# Swaps in a nanobody against ribonuclease VapC

The target is ribonuclease VapC: MAEPVRGLLDTSVVIDHDVIDPAALPDESAISAVTLAELAAGPHATEDTEERARRQHRLEWAVGTWDPLPFDAQAARMYGLVFAMVKASGRQARSRLADLLIAATAAANGLPLYTRNPEDFAGLERVVDVKAV

The starting nanobody, numbered sequentially rather than by an antibody scheme: QVQLQESGGGLVQAGGSLRLSCAASGSNFENYNFGWYRQAPGKEREFVAAILTSGSTYYRDSVKGRFTISRDNAKNTVYLQMNSLKPEDTAVYYCAAPPSKERLTRQYWGQGTQVTVSS

This is the structural model for those sequences.
Amino acid sequence: MAEPVRGLLDTSVVIDHDVIDPAALPDESAISAVTLAELAAGPHATEDTEERARRQHRLEWAVGTWDPLPFDAQAARMYGLVFAMVKASGRQARSRLADLLIAATAAANGLPLYTRNPEDFAGLERVVDVKAV
Amino acid sequence: QVQLQESGGGLVQAGGSLRLSCAASGSNFENYNFGWYRQAPGKEREFVAAILTSGSTYYRDSVKGRFTISRDNAKNTVYLQMNSLKPEDTAVYYCAAPPSKERLTRQYWGQGTQVTVSS
């Protein structure tokens, strides 16, 4: 019997959950507390009433689905390696802090990172297994 | 852990209606969010509708206004009322229980029920 595929979903995957084939996602999934923070900010970052409602739904769904992985001391130490890899690859100016914290969380938990935007994690291949969906 | 069994699919003419049922067995039905997904031949499985523990409902844009998801906690059953059916709605419909709130979360699926909408 095959072992379940496990992975951490970045914010882009959670946002696009209704357009991604569930068969492309891991059997068991997690999200980062950083992803939850981004989702919680979402309803406040739009003036469009219909988009605000959609973002509130997404947040409520995520809150009801996951107990998010914390950004703890182990993830913080892993961020040091993530930072070094970004610097070595010359991508410091292009990298978003939230993405790097999510990657560090994935690395600290030994989980592949699932994303709609694998280019956002270019250069991190030695510390985290990035899966495009 | 939950086991899901769909029923209520069948053949219907365009413009018609069907009501799908999803019987859930296992513990804590009221603590799960539920969803319906569908998969047409040769296409990826896609989200249709969800109902949260709060009672909030959410729909794919193409079915909004035509489909209604509901739940009956006393019967441990989730329903999908499908009105104004179109040939494009032809698919196998799957009930899903999104995971219980855990660090690593697994989605549970039923076996599916076929819906065929003829012109």

Every structure and outcome here is a computed prediction, not a measurement.

1. We begin with Y58F in CDR2 and S100A in CDR3. Predicted binding is improved, and this variant becomes the incumbent, the design we build on. Y58 touches only target H57, whereas F58 also reaches E60 and W61, perhaps because the ring settles closer to that helix without its hydroxyl. Position 100 only grazes the target before and after, but we cannot separate the two swaps.

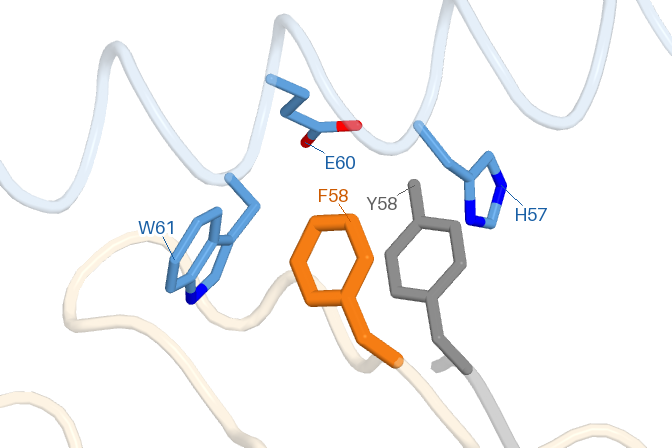
Y58F beside target H57, E60 and W61, with the old side chain gray, the new one orange and target residues blue. Dashes in these pictures mark polar contacts in a single prediction; the description keeps to bonds found in a majority of the models.

2. Now take K101L in CDR3. Predicted binding is sharply reduced. K101 rests on target G64 and forms backbone hydrogen bonds with G64 and T65, while the leucine variant has no reliable placement. Leucine offers the same backbone groups, so lysine's charge or flexibility may matter.

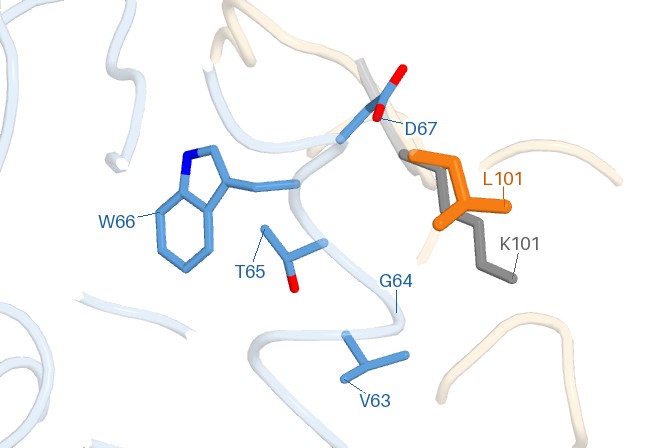
K101L beside target V63 through D67.

3. L52Y in CDR2 is expected to hurt badly. L52 lies against target W61, and with tyrosine the model finds no convincing complex. A larger, rigid ring may not fit beside the tryptophan.

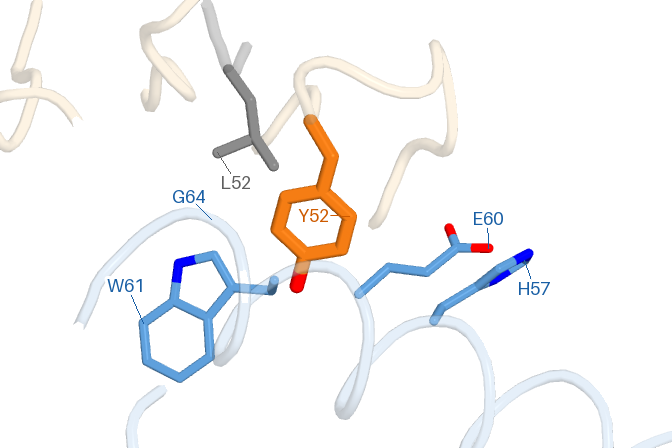
L52Y near target H57, E60, W61 and G64.

4. This variant pairs L52D with R103K in CDR3, and predicted binding is greatly reduced. In the incumbent, L52 meets target W61, while R103 touches target L69 and forms a salt bridge with D67. The variant's position is uncertain. Aspartate replaces a hydrophobic contact with a charge, a plausible cost, though the pair alone cannot assign blame.

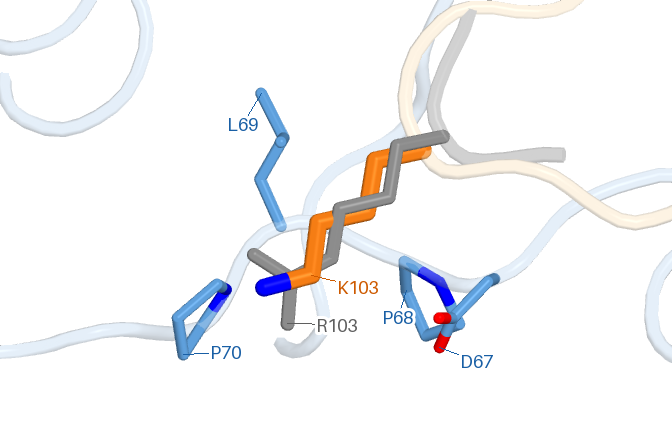
R103K beside target D67 through P70.

5. What about R103F with R106N, both in CDR3? They are expected to hurt severely. Both arginines form salt bridges, R103 with target D67 and R106 with target E28. Neutral replacements can make neither, and no dependable complex emerges.

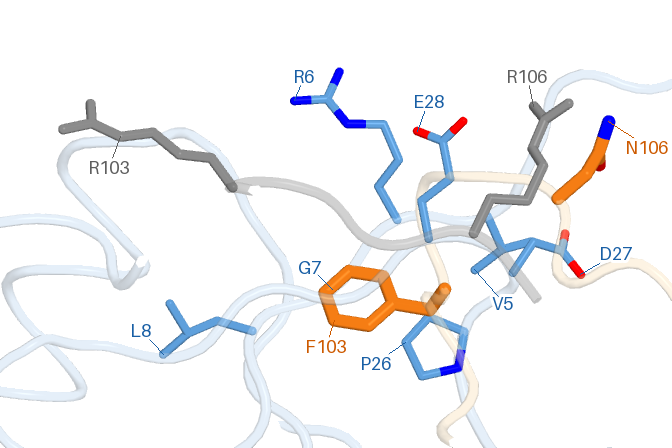
R103F and R106N, overlaid on the incumbent's pose, with target R6, D27 and E28.

6. With R103F alone, predicted binding is essentially unchanged, and the incumbent stays. Phenylalanine keeps the contact with target L69 but loses D67, and binder R106 loses its salt bridge to target E28. Neither bridge seems essential, then, although R106N becomes the likely culprit in variant 5.

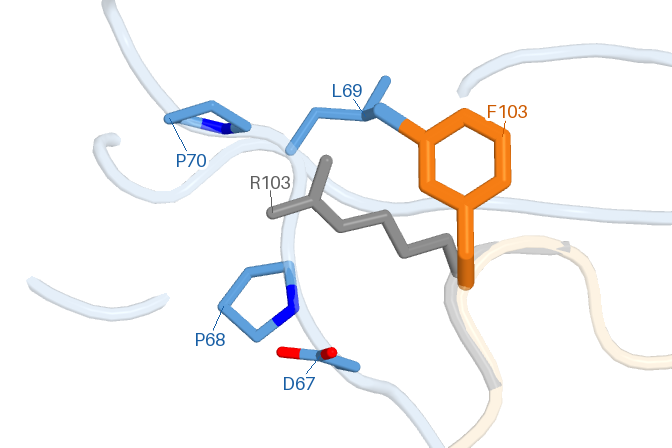
R103F beside target D67 through P70.

7. Next come K101R and E102V in CDR3. Predicted binding is strongly reduced. The original residues bond backbone to backbone, K101 with target G64 and T65, and E102 with target D67. The variant cannot be placed confidently, and those bonds do not explain why, since both replacements could still form them.

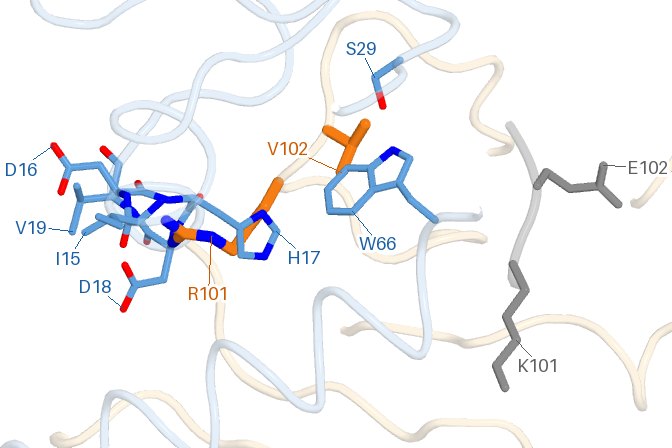
K101R and E102V, overlaid on the incumbent's pose, with target D18, S29 and W66.

8. R103K by itself is expected to help, and it joins the incumbent. Lysine lies along target D67 and L69 as arginine does, though without the salt bridge in this model, and the backbone of binder T57 gains a hydrogen bond to target H57. A slimmer positive side chain may let the nanobody seat better. This also points to L52D as the problem in variant 4.

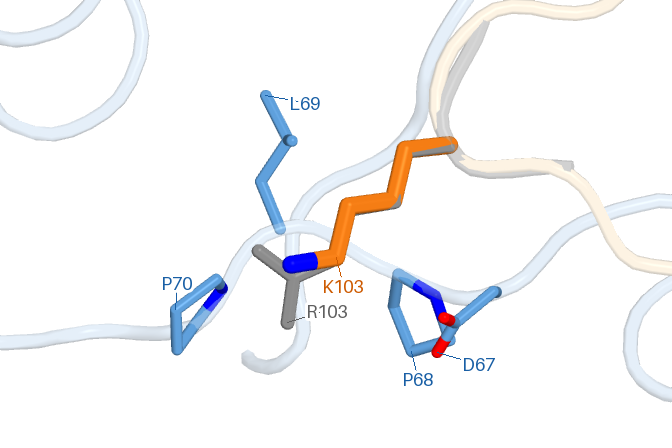
R103K with target D67, P68, L69 and P70.

9. Consider two tyrosines, K101Y and R106Y. They are expected to hurt greatly. K101 contacts target G64 and T65, and R106 contacts target E28; after the swaps, no trustworthy arrangement appears. Rings may be poor substitutes for flexible, positive chains on this acidic surface.

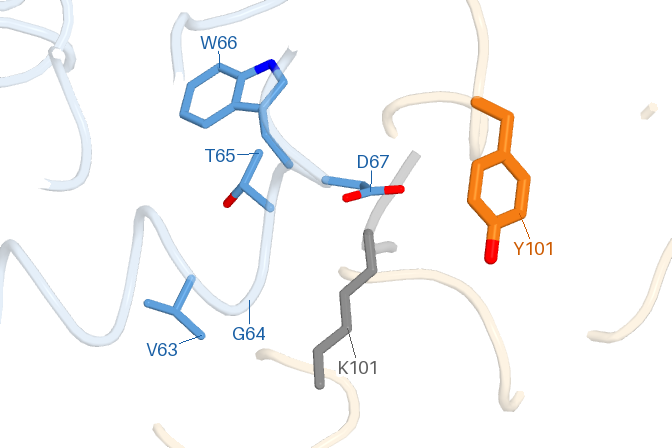
K101Y, overlaid on the incumbent's pose, beside target V63 through D67.

10. With E102K and R106F, predicted binding is much reduced. The incumbent uses E102 for a backbone bond to target D67 and R106 to touch target E28, but the variant has no clear binding mode. Lysine near an aspartate looks attractive, yet we cannot judge it separately from the loss of arginine.

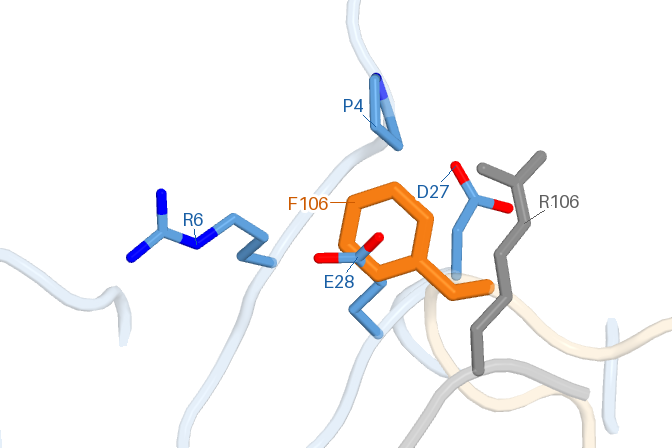
R106F, overlaid on the incumbent's pose, near target P4, R6, D27 and E28.

11. A100G and T105I, both in CDR3, are expected to hurt substantially. A100 merely brushes the target, whereas T105 pairs its backbone with target S29 and hydrogen-bonds to the backbone of target T65. The model cannot settle on a complex. Isoleucine adds bulk and removes a hydroxyl, while glycine loosens a loop, so either could contribute.

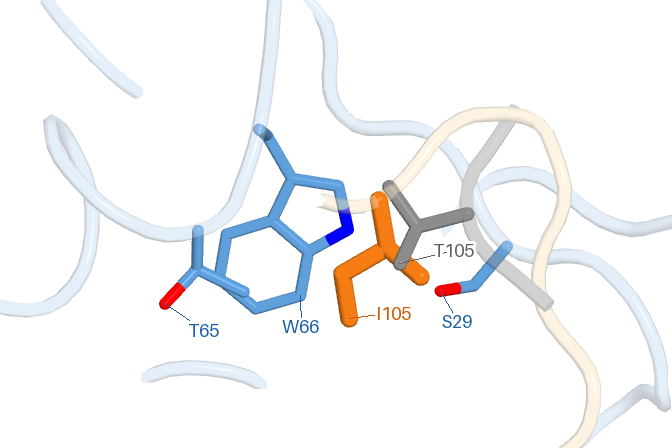
T105I among target S29, T65 and W66.

12. Here is a single swap, R106L. Predicted binding is sharply reduced. Arginine lies against target E28, and the leucine variant cannot be positioned reliably. Every variant lacking R106 has fared poorly, which suggests that a long, positive side chain suits this acidic spot even when no salt bridge is modelled.

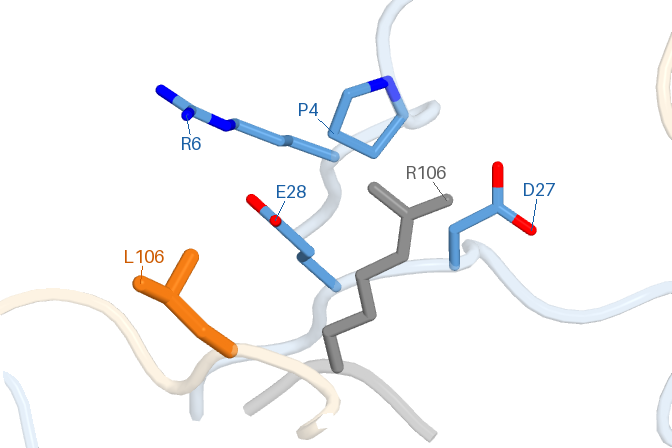
R106L near target P4, R6, D27 and E28.

13. Now F58Y restores the tyrosine, alongside L104F in CDR3. Predicted binding is reduced. F104 keeps leucine's contacts with target R6 and E28 and adds target A30, L69 and L111. However, Y58 withdraws from target E60 and W61, and binder S56 loses its hydrogen bond to E60. That withdrawal mirrors variant 1 and may explain the cost, although neither swap is isolated.

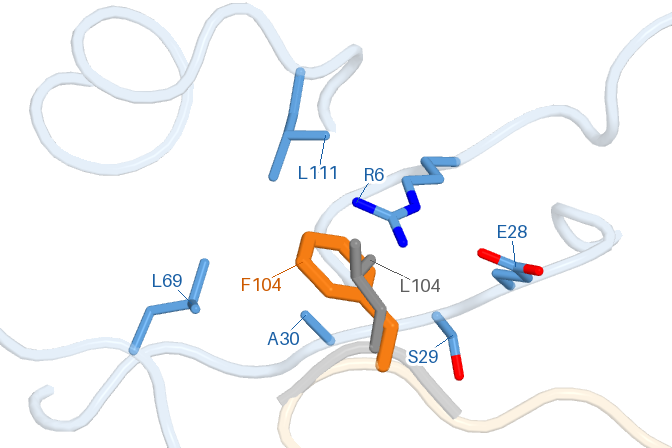
L104F among target R6, E28, S29, A30, L69 and L111.

14. On its own, E102V is expected to hurt badly. E102 meets target D67 through a backbone hydrogen bond, which valine could also make, yet no credible complex results. The contacts leave this unexplained.

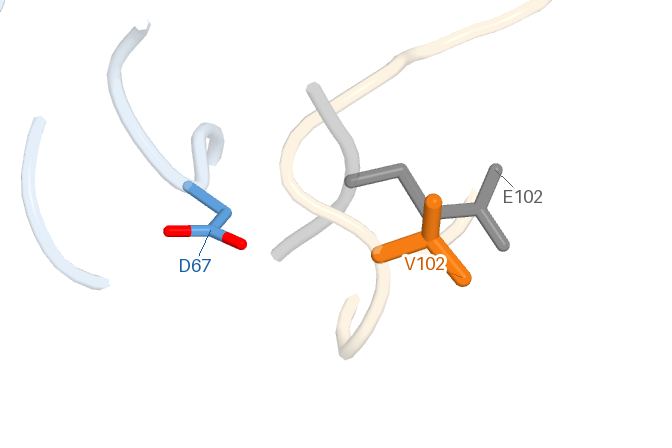
E102V, overlaid on the incumbent's pose, beside target D67.

15. For L104R, predicted binding is greatly reduced. Leucine sits against target R6 and E28, while the arginine variant's placement is uncertain. Arginine might pair with E28, but repulsion from R6 and the cost of burying a charge may outweigh that.

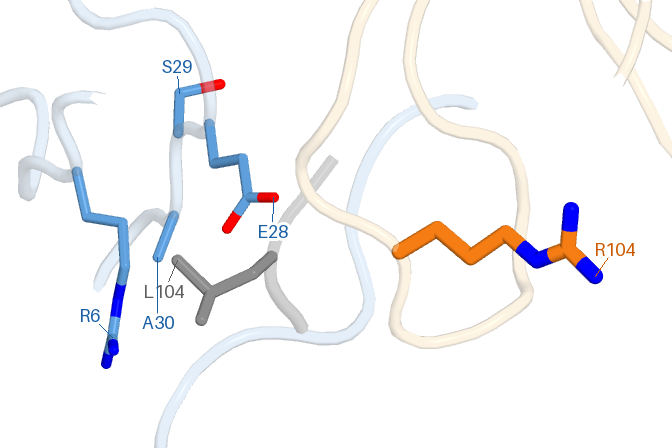
L104R, overlaid on the incumbent's pose, near target R6, E28, S29 and A30.

16. This variant combines E102V with Q107I in CDR3. Predicted binding is greatly improved, and both swaps enter the incumbent. V102 keeps the backbone bond to target D67, and position 107 only skims target D27 before and after. Binder T105 trades its hydrogen bond to target T65 for packing against W66. Only Q107I separates this from variant 14, so it makes the difference when valine is present, although these small contact changes do not explain how.

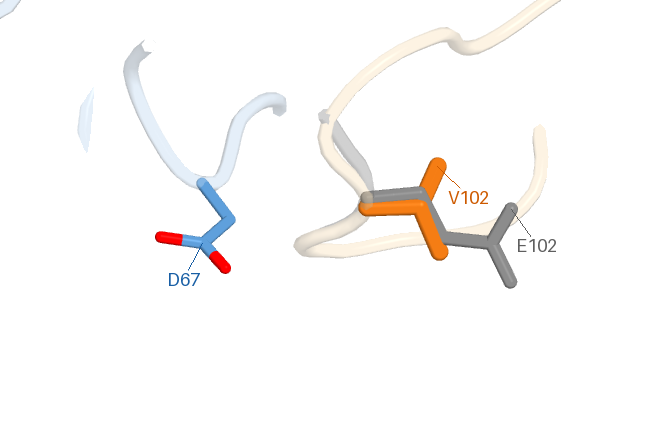
E102V beside target D67.

17. Two asparagines, F58N and V102N, are expected to hurt severely. N102 retains the backbone bond to target D67, but N58 gives up the ring's packing on target H57, E60 and W61, and hardly reaches D18 and H57. Despite some gains elsewhere, binder A50 loses target W61, and binder N33 and K101 lose hydrogen bonds to target G64 and T65, respectively. The missing ring is a plausible cause, but V102N may contribute.

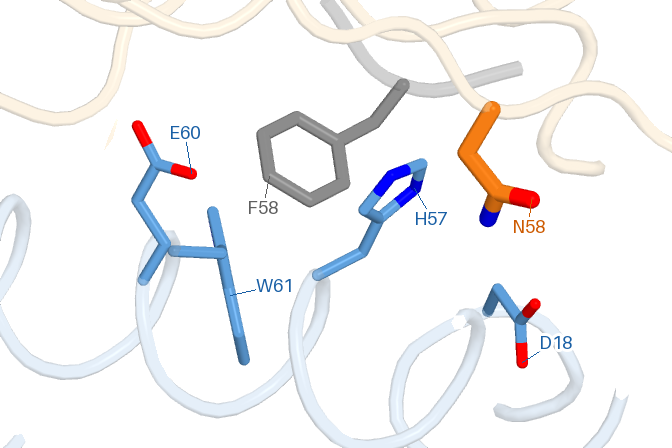
F58N near target D18, H57, E60 and W61.

The best design overall is variant 16, carrying Y58F, S100A, E102V, R103K and Q107I. Its interface is modelled confidently, and its predicted binding is greatly improved over the start.

Its sequence is: QVQLQESGGGLVQAGGSLRLSCAASGSNFENYNFGWYRQAPGKEREFVAAILTSGSTFYRDSVKGRFTISRDNAKNTVYLQMNSLKPEDTAVYYCAAPPAKVKLTRIYWGQGTQVTVSS

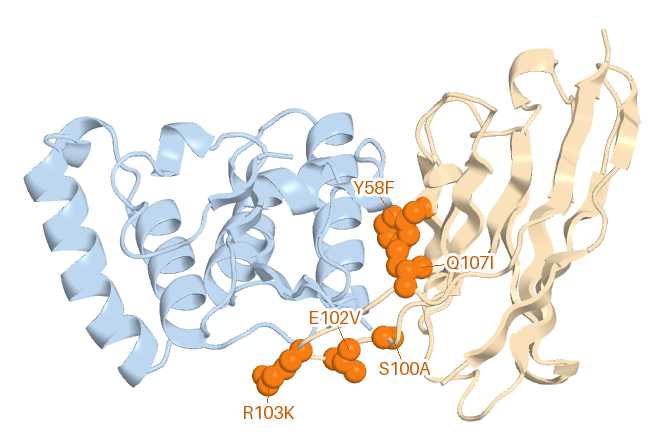
The whole final complex, with the target pale blue, the binder pale orange and side chains that differ from the start as orange spheres.

So what does VapC want from a binder? Against the target helix bearing H57, E60 and W61, the predictions favor hydrophobic packing from CDR2, with phenylalanine at 58 and leucine at 52. Binder framework residues Y37, R45 and W109 meet target P22, and F47 meets target D18, though no swap tests them.

In CDR3, the favored design makes backbone hydrogen bonds from positions 101, 102 and 105 to target T65, D67 and S29. The predictions favor lysine at 101, leucine at 104, threonine at 105 and arginine at 106, facing target E28. Position 103 tolerates phenylalanine but does best with lysine, which forms a salt bridge with target D67 in the final model. Valine at 102 is favored only in the company of isoleucine at 107.

The predictions argue against tyrosine or aspartate at 52, leucine at 101, arginine at 104 and every tested replacement of R106. With less certainty, because those swaps come in pairs, they also disfavor a small polar residue at 58 and isoleucine at 105.